Engineer: The target is a bacterial MPN domain-containing protein, with this sequence: MAIELPQQQIERIREHGQETYPNECCGVLLGKEQDGRKVVLEILPLKNARDDSPRNRFLILPEDILHSDREARRRGLEIVGFYHSHPDHPARPSEFDREHAWPWYTYLILAVEKGHPKELTAWLLSDGRSFFPEEMRIAGDGNTKQISSTPSGSSSAATL

The starting minibinder is: SAKRDKYERAMRNYVDFLLVAERYQAADDKTALYREAIAMAKRQLNLEERAGSDPAAVRRTRATLNRVNGMGTDASASELISLYQGIVSIIEN

Predicted structure:
Amino acid sequence: MAIELPQQQIERIREHGQETYPNECCGVLLGKEQDGRKVVLEILPLKNARDDSPRNRFLILPEDILHSDREARRRGLEIVGFYHSHPDHPARPSEFDREHAWPWYTYLILAVEKGHPKELTAWLLSDGRSFFPEEMRIAGDGNTKQISSTPSGSSSAATL
Amino acid sequence: SAKRDKYERAMRNYVDFLLVAERYQAADDKTALYREAIAMAKRQLNLEERAGSDPAAVRRTRATLNRVNGMGTDASASELISLYQGIVSIIEN
Repeated sequence: MAIELPQQQIERIREHGQETYPNECCGVLLGKEQDGRKVVLEILPLKNARDDSPRNRFLILPEDILHSDREARRRGLEIVGFYHSHPDHPARPSEFDREHAWPWYTYLILAVEKGHPKELTAWLLSDGRSFFPEEMRIAGDGNTKQISSTPSGSSSAATL
Repeated sequence: SAKRDKYERAMRNYVDFLLVAERYQAADDKTALYREAIAMAKRQLNLEERAGSDPAAVRRTRATLNRVNGMGTDASASELISLYQGIVSIIEN
């Protein structure tokens, strides 16, 4: 399976992770799925509920789930995955991430090291509940008018 | 695909449960909403059991369901949500 993300949405994720540092950011990936390919069209940044809780409260609150469902329906889009940041930790799933993840949905993890966005990685949870890497592609690899091109390979290397 | 449809359906069922729990929290008369929430939790857990989901997780969650069911309308919306989140955590395949 693969996920395509517009370069603009990748930059929005990176900006969100920088803005919330040293706290985690989180959000929803809205788009469509066809033949195992997910195409992200928009992101929905979520408010991190940090007022009375630890930094890593990604998608714990039922209100975030309800809000996300309502927004997806309003936009005529589907929830295809989620993103969150790891302040001062690698862009790899934690045990907490595994315990709260669903198979099929894509999980993007952004490392933010000392306030600087770094690696952005994509993951899927197997039916056995082990994360494995998903191929991430920058959308617009033939459909984007090229105002400026990123000098990198066809995978996500240009944004990390 | 059947896998996409399964998890999209499971997410839909979870959203529907959360809507019931939200109404339950706000209701003056909680009885019908309580029964609906418990029925939804029982149905989803039975689906996971029949699908061959982790038997130990199903047993633990069934024990929680029975405890919350025994509380009647003394159960908080938070307790109903926690019960259902236990069911969500065993959803696989």

Analyst: All structures and outcomes here are computed predictions, with no experimental measurement behind them.

Engineer: The first trial changes binder lysine 3 to phenylalanine. Lys3, in the first helix, forms a salt bridge with the target's Asp127. What happens?

Analyst: The variant is superior by the score and becomes the parent sequence. Phe3 rests against the target's Pro103 and Trp104, so covering these rings may be worth more than the charge pair it replaces.

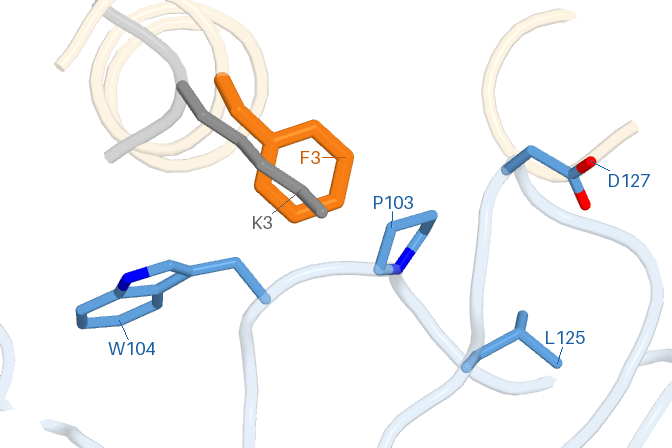
Lysine 3 to phenylalanine, with the old side chain gray, the new one orange, and target Pro103, Trp104, Leu125 and Asp127 blue. Only one of the repeated predictions is pictured each time, with dashes for its possible hydrogen bonds; a bond that most other predictions lack is treated as absent in the text.

Engineer: What about valine 15 to asparagine? In the same helix, Val15 lies against the target's Asp69.

Analyst: That is far inferior by the score, and the binder has no reliable predicted placement. Asparagine is polar and a poor helix former, so it probably fits badly where the two surfaces meet.

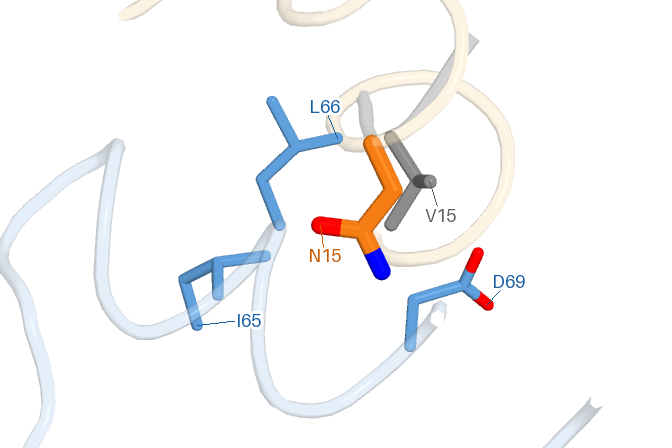
Valine 15 to asparagine, overlaid on the parent pose beside target Ile65, Leu66 and Asp69.

Engineer: Next is arginine 12 to tyrosine. Binder Arg12 makes a salt bridge with the target's Asp69, but also sits near its positively charged Arg73.

Analyst: By the score, tyrosine is far inferior, leaving the binding arrangement uncertain. It removes the possible repulsion along with the salt bridge, and its bulky ring may be hard to accommodate.

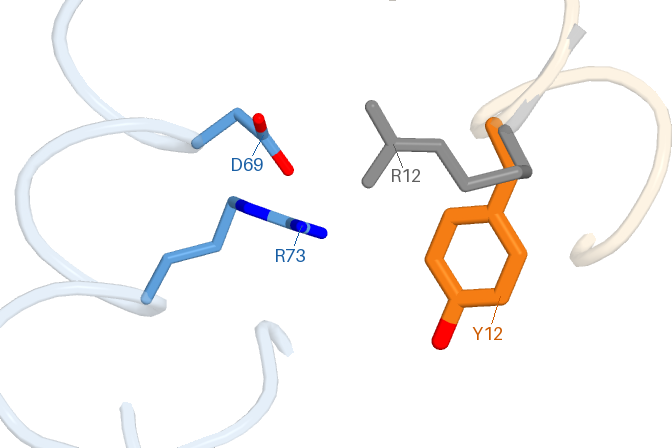
Arginine 12 to tyrosine, overlaid on the parent pose with target Asp69 and Arg73.

Engineer: And methionine 11 to tyrosine? Met11, also in the first helix, touches the target's Trp102 and Tyr105.

Analyst: This substitution is far inferior by the score, with no trustworthy contacts to read. Flexible methionine can mould itself around aromatic rings, whereas a rigid tyrosine probably cannot fit the same space.

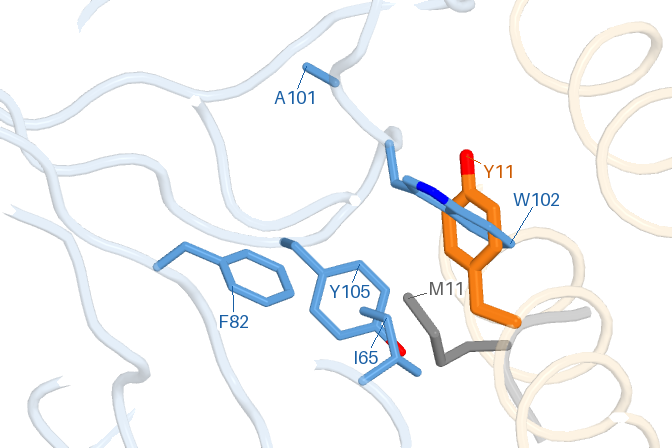
Methionine 11 to tyrosine, placed on the parent pose among target Ile65, Phe82, Trp102 and Tyr105.

Engineer: Farther along that helix, Glu22 touches the target's Leu66 and pairs with its Arg70. How does glutamate 22 to valine fare?

Analyst: It comes out far inferior by the score, and the prediction settles on no clear complex. Valine is short and uncharged, so losing the salt bridge is a plausible cause.

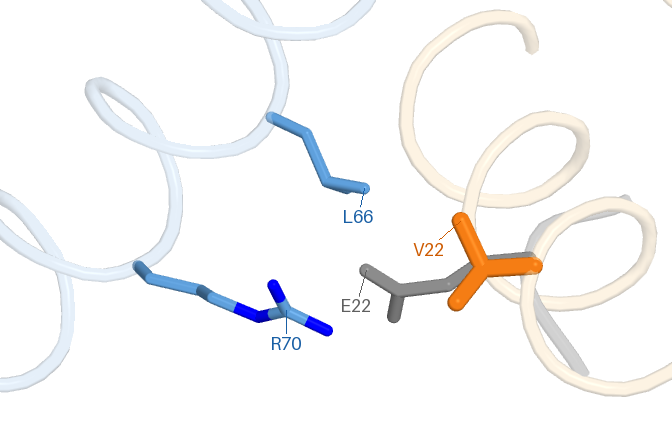
Glutamate 22 to valine, overlaid on the parent pose near target Leu66 and Arg70.

Engineer: The next trial is tyrosine 14 to glutamate. In the parent sequence, Tyr14 leans on the target's Ile65 and Trp102.

Analyst: Glutamate is far inferior by the score, and the binder's position becomes doubtful. The likely problem is that it trades a broad ring for a charge beside two hydrophobic side chains.

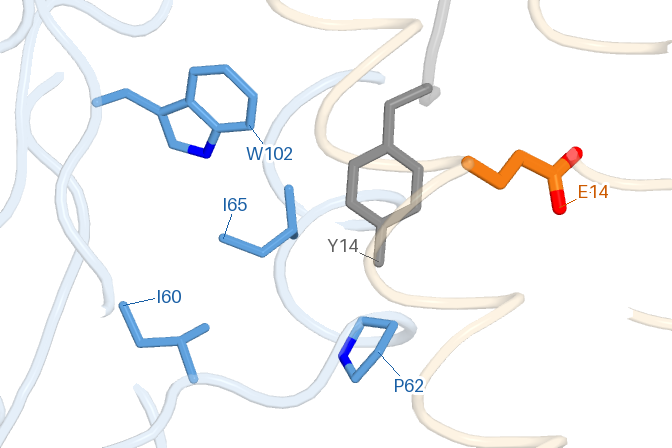
Tyrosine 14 to glutamate, with target Ile60, Pro62, Ile65 and Trp102.

Engineer: What does lysine 42 to arginine do? Lys42 is in the binder's second helix and has no consistent contact with the target.

Analyst: The two are about level by the score, so Lys42 stays. Arginine makes no lasting contact either, and keeping the same charge away from the interface presumably changes little.

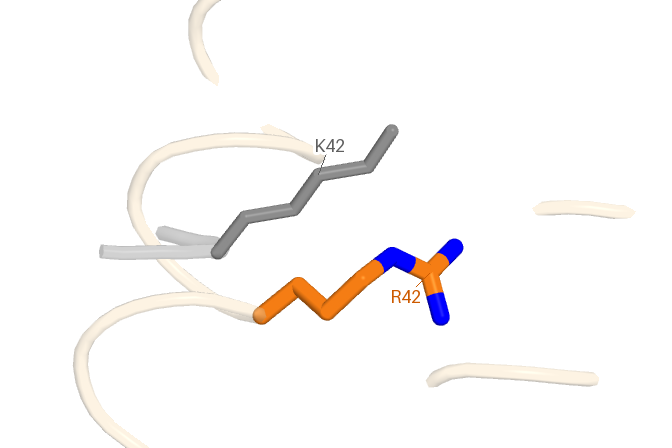
Lysine 42 to arginine, with no target residue close enough to be drawn.

Engineer: Back in the first helix, Ala10 sits against the target's Trp102. What about alanine 10 to leucine?

Analyst: The result is far inferior by the score, with no dependable docking. Both residues are nonpolar and favor helices, which points to size: alanine may leave room for the tryptophan that leucine takes away.

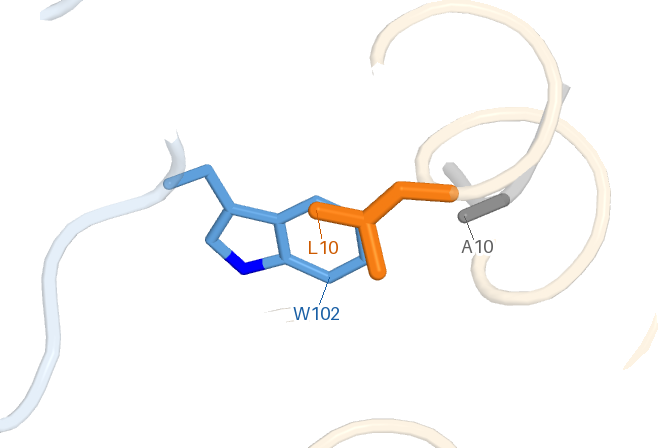
Alanine 10 to leucine, placed on the parent pose beside target Trp102.

Engineer: Now arginine 4 to tyrosine. Binder Arg4 lies along the target's Glu33 and Trp104, and forms salt bridges with Glu33 and Glu78.

Analyst: That one is inferior by the score. The binder adopts a different pose, in which Tyr4 has no persistent target contact. This suggests that the arginine's charge pairs help orient this end of the helix.

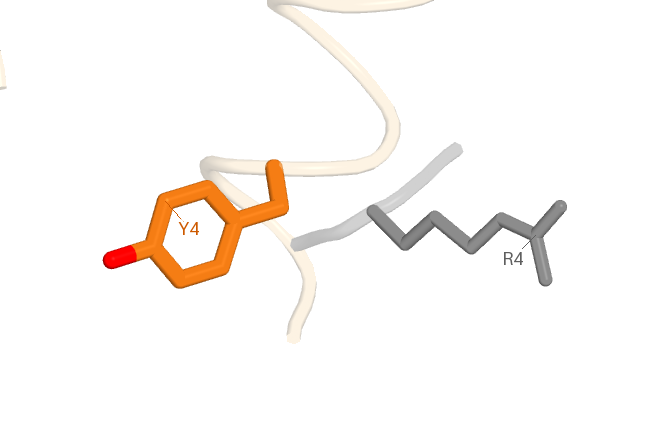
Arginine 4 to tyrosine, with the old binder laid onto the new pose and no target residue near enough to draw.

Engineer: How about arginine 12 to lysine? Arg12 still pairs with the target's Asp69, close to its Arg73.

Analyst: Lysine is far inferior by the score and yields no credible pose. Positive charge alone is evidently not enough. Arginine's reach or its flat, hydrogen-bonding tip may matter, but the contacts do not explain so large a drop.

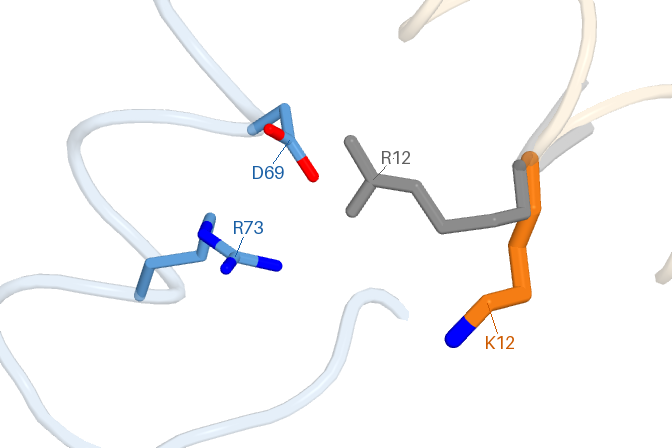
Arginine 12 to lysine, overlaid on the parent pose with target Asp69 and Arg73.

Engineer: Next comes glutamate 8 to lysine. Glu8, in the first helix, sits near the target's Glu78, which carries the same charge.

Analyst: By the score this is superior, and Lys8 joins Phe3 in the parent sequence. It forms salt bridges with the target's Glu33 and Glu78 and lies against Trp104. Turning repulsion into attraction probably explains the gain. Elsewhere, binder Tyr7 gains contact with target Trp102, while binder Arg4 loses its bridge to Glu78 and binder Ile81 loses touch with Pro62.

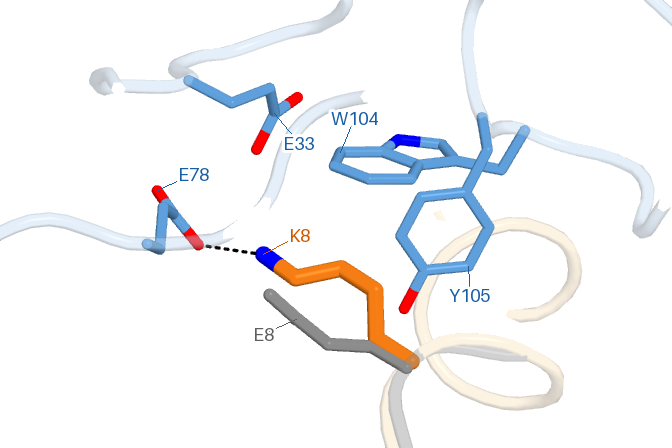
Glutamate 8 to lysine, with target Glu33, Glu78, Trp104 and Tyr105.

Engineer: Then lysine 8 to phenylalanine, replacing the residue that now meets the target's Glu33, Glu78 and Trp104?

Analyst: It is far inferior by the score, and the binder cannot be placed with any certainty. A ring could in principle lie against tryptophan, but it offers the glutamates no countercharge, which seems to be what this position needs.

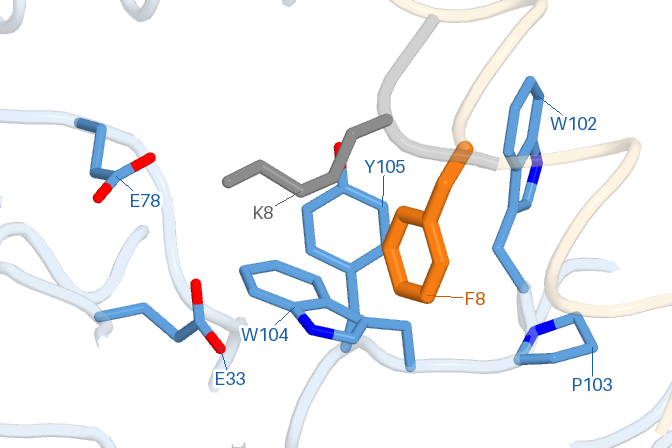
Lysine 8 to phenylalanine, placed on the parent pose near target Glu33, Glu78 and Trp104.

Engineer: What about phenylalanine 3 to serine? In the current parent sequence, Phe3 touches the target's Pro103 and Asp127.

Analyst: The variant is comparable by the score, so Phe3 is kept. Ser3 forms a hydrogen bond with Asp127, which may make up for the lost ring contacts. With Lys8 present, at least, position 3 need not be aromatic.

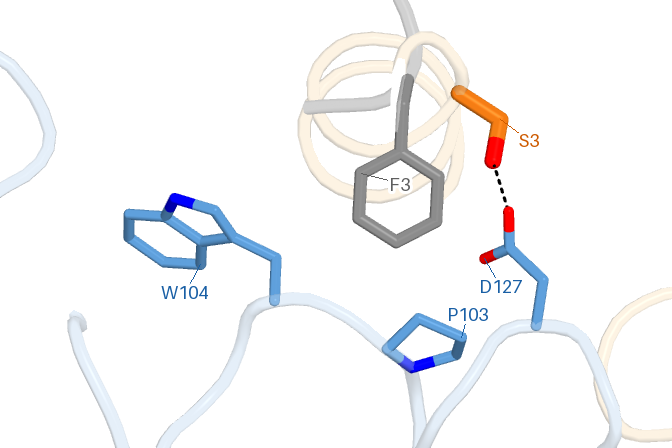
Phenylalanine 3 to serine, with target Pro103, Trp104 and Asp127.

Engineer: One helical turn along, Tyr7 rests on the target's Trp102 and Pro103. How does tyrosine 7 to threonine compare?

Analyst: By the score it is essentially a tie, and the parent sequence keeps Tyr7. Thr7 touches the target's Trp104 and Tyr105 instead, apparently exchanging one set of contacts on that loop for another of similar value.

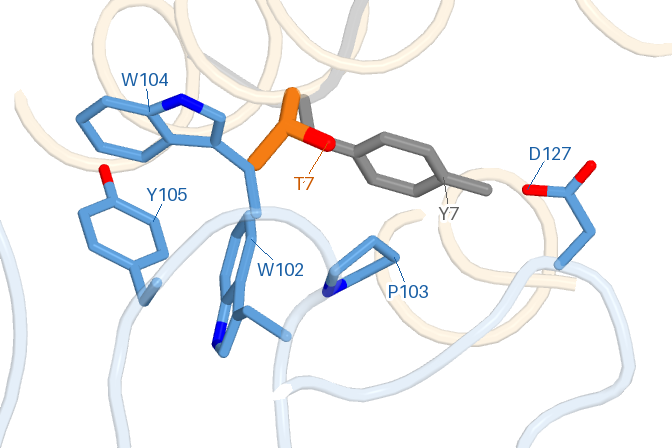
Tyrosine 7 to threonine, with target Trp102, Pro103, Trp104, Tyr105 and Asp127.

Engineer: And arginine 12 to leucine? Once more, the old residue bridges to the target's Asp69 and lies near its Arg73.

Analyst: Leucine is inferior by the score. It touches Asp69 without a charge pair, and the pose shifts. Binder Arg4 regains its bridge to target Glu78, while binder Tyr14 and Val15 pick up Trp102 and Pro62, respectively. However, binder Phe3 leaves Pro103 and Asp127, and Tyr7 leaves Trp102. Since tyrosine, lysine and leucine all fall short, arginine's particular shape may help seat the helix.

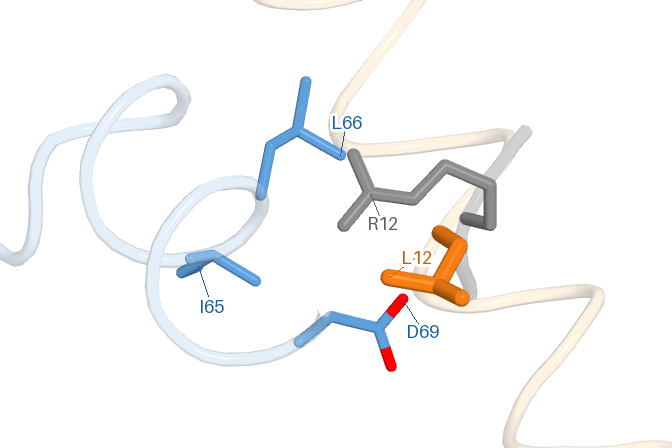
Arginine 12 to leucine, with the old binder laid onto the new pose near target Ile65, Leu66 and Asp69.

Engineer: In the binder's fourth helix, what does glutamate 92 to lysine do? Glu92 touches and hydrogen-bonds to the target's Trp102, and its backbone hydrogen-bonds to the target's Arg129.

Analyst: This substitution is far superior by the score and enters the parent sequence. Lys92 still lies against Trp102 and keeps the backbone bond to Arg129, but now hydrogen-bonds to the backbone of target His100. Binder Asn93 gains a hydrogen bond to Arg129, and binder Ile81 returns to Pro62. Binder Tyr14 trades Ile65 for Trp102, which Tyr7 releases.

Lysine can donate a hydrogen bond to a backbone carbonyl, as charged glutamate cannot. That may secure this end of the binder, though the surrounding adjustments could also contribute.

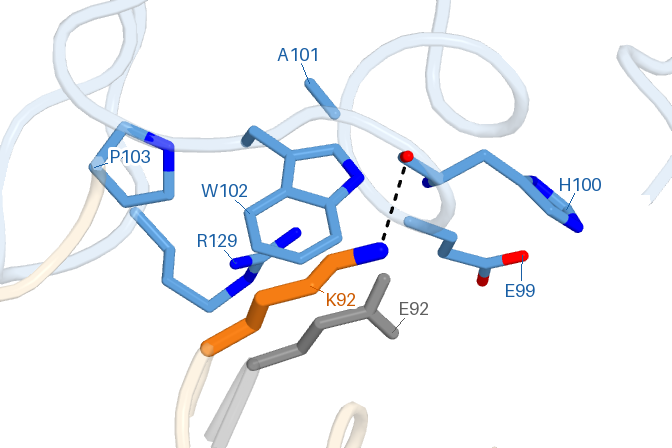
Glutamate 92 to lysine, with target Glu99, His100, Trp102 and Arg129.

Engineer: Which design is best overall?

Analyst: The one combining lysine 3 to phenylalanine, glutamate 8 to lysine and glutamate 92 to lysine. It is far superior to the start by the score, and its interface is predicted with confidence. Its sequence is: SAFRDKYKRAMRNYVDFLLVAERYQAADDKTALYREAIAMAKRQLNLEERAGSDPAAVRRTRATLNRVNGMGTDASASELISLYQGIVSIIKN

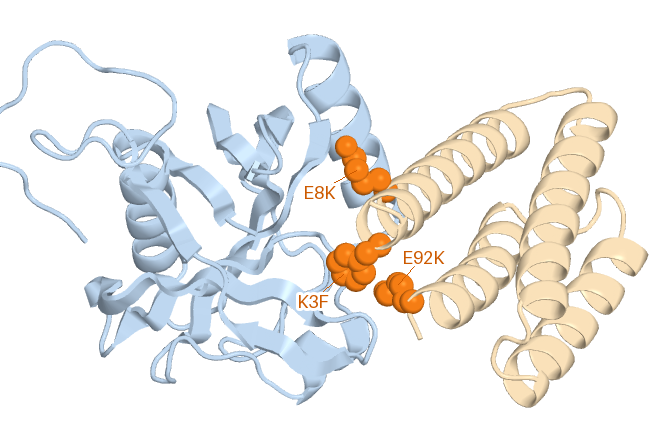
The whole final complex, with the target pale blue, the binder pale orange and the side chains that differ from the start as orange spheres.

Engineer: So what does this target want from a binder?

Analyst: The predictions favor a closely fitted nonpolar surface around the target's Trp102: a small residue at binder position 10, flexible methionine at 11 and an aromatic ring at 14, with nonpolar valine alongside at 15. Binder Val88 also meets Trp102, and Leu18, Leu19 and Ile81 cover the target's Pro62, Ile65 and Leu66, though no trial tests those positions.

Around that core, they favor complementary charges: positive side chains at binder positions 4 and 8 for the target's Glu33 and Glu78, and glutamate at 22 for its Arg70. Lysine is preferred at 92, where it reaches the target's backbone. Arginine is the best residue tried at 12, although its salt bridge to Asp69 is absent from the final model. Positions 3, 7 and 42 allow some variation.

The predictions argue against added bulk at 10 or 11, a negative charge at 8 or 14, a polar residue at 15, and uncharged replacements at 4, 8 or 22. Even a conservative exchange, such as lysine for arginine at 12, can be costly.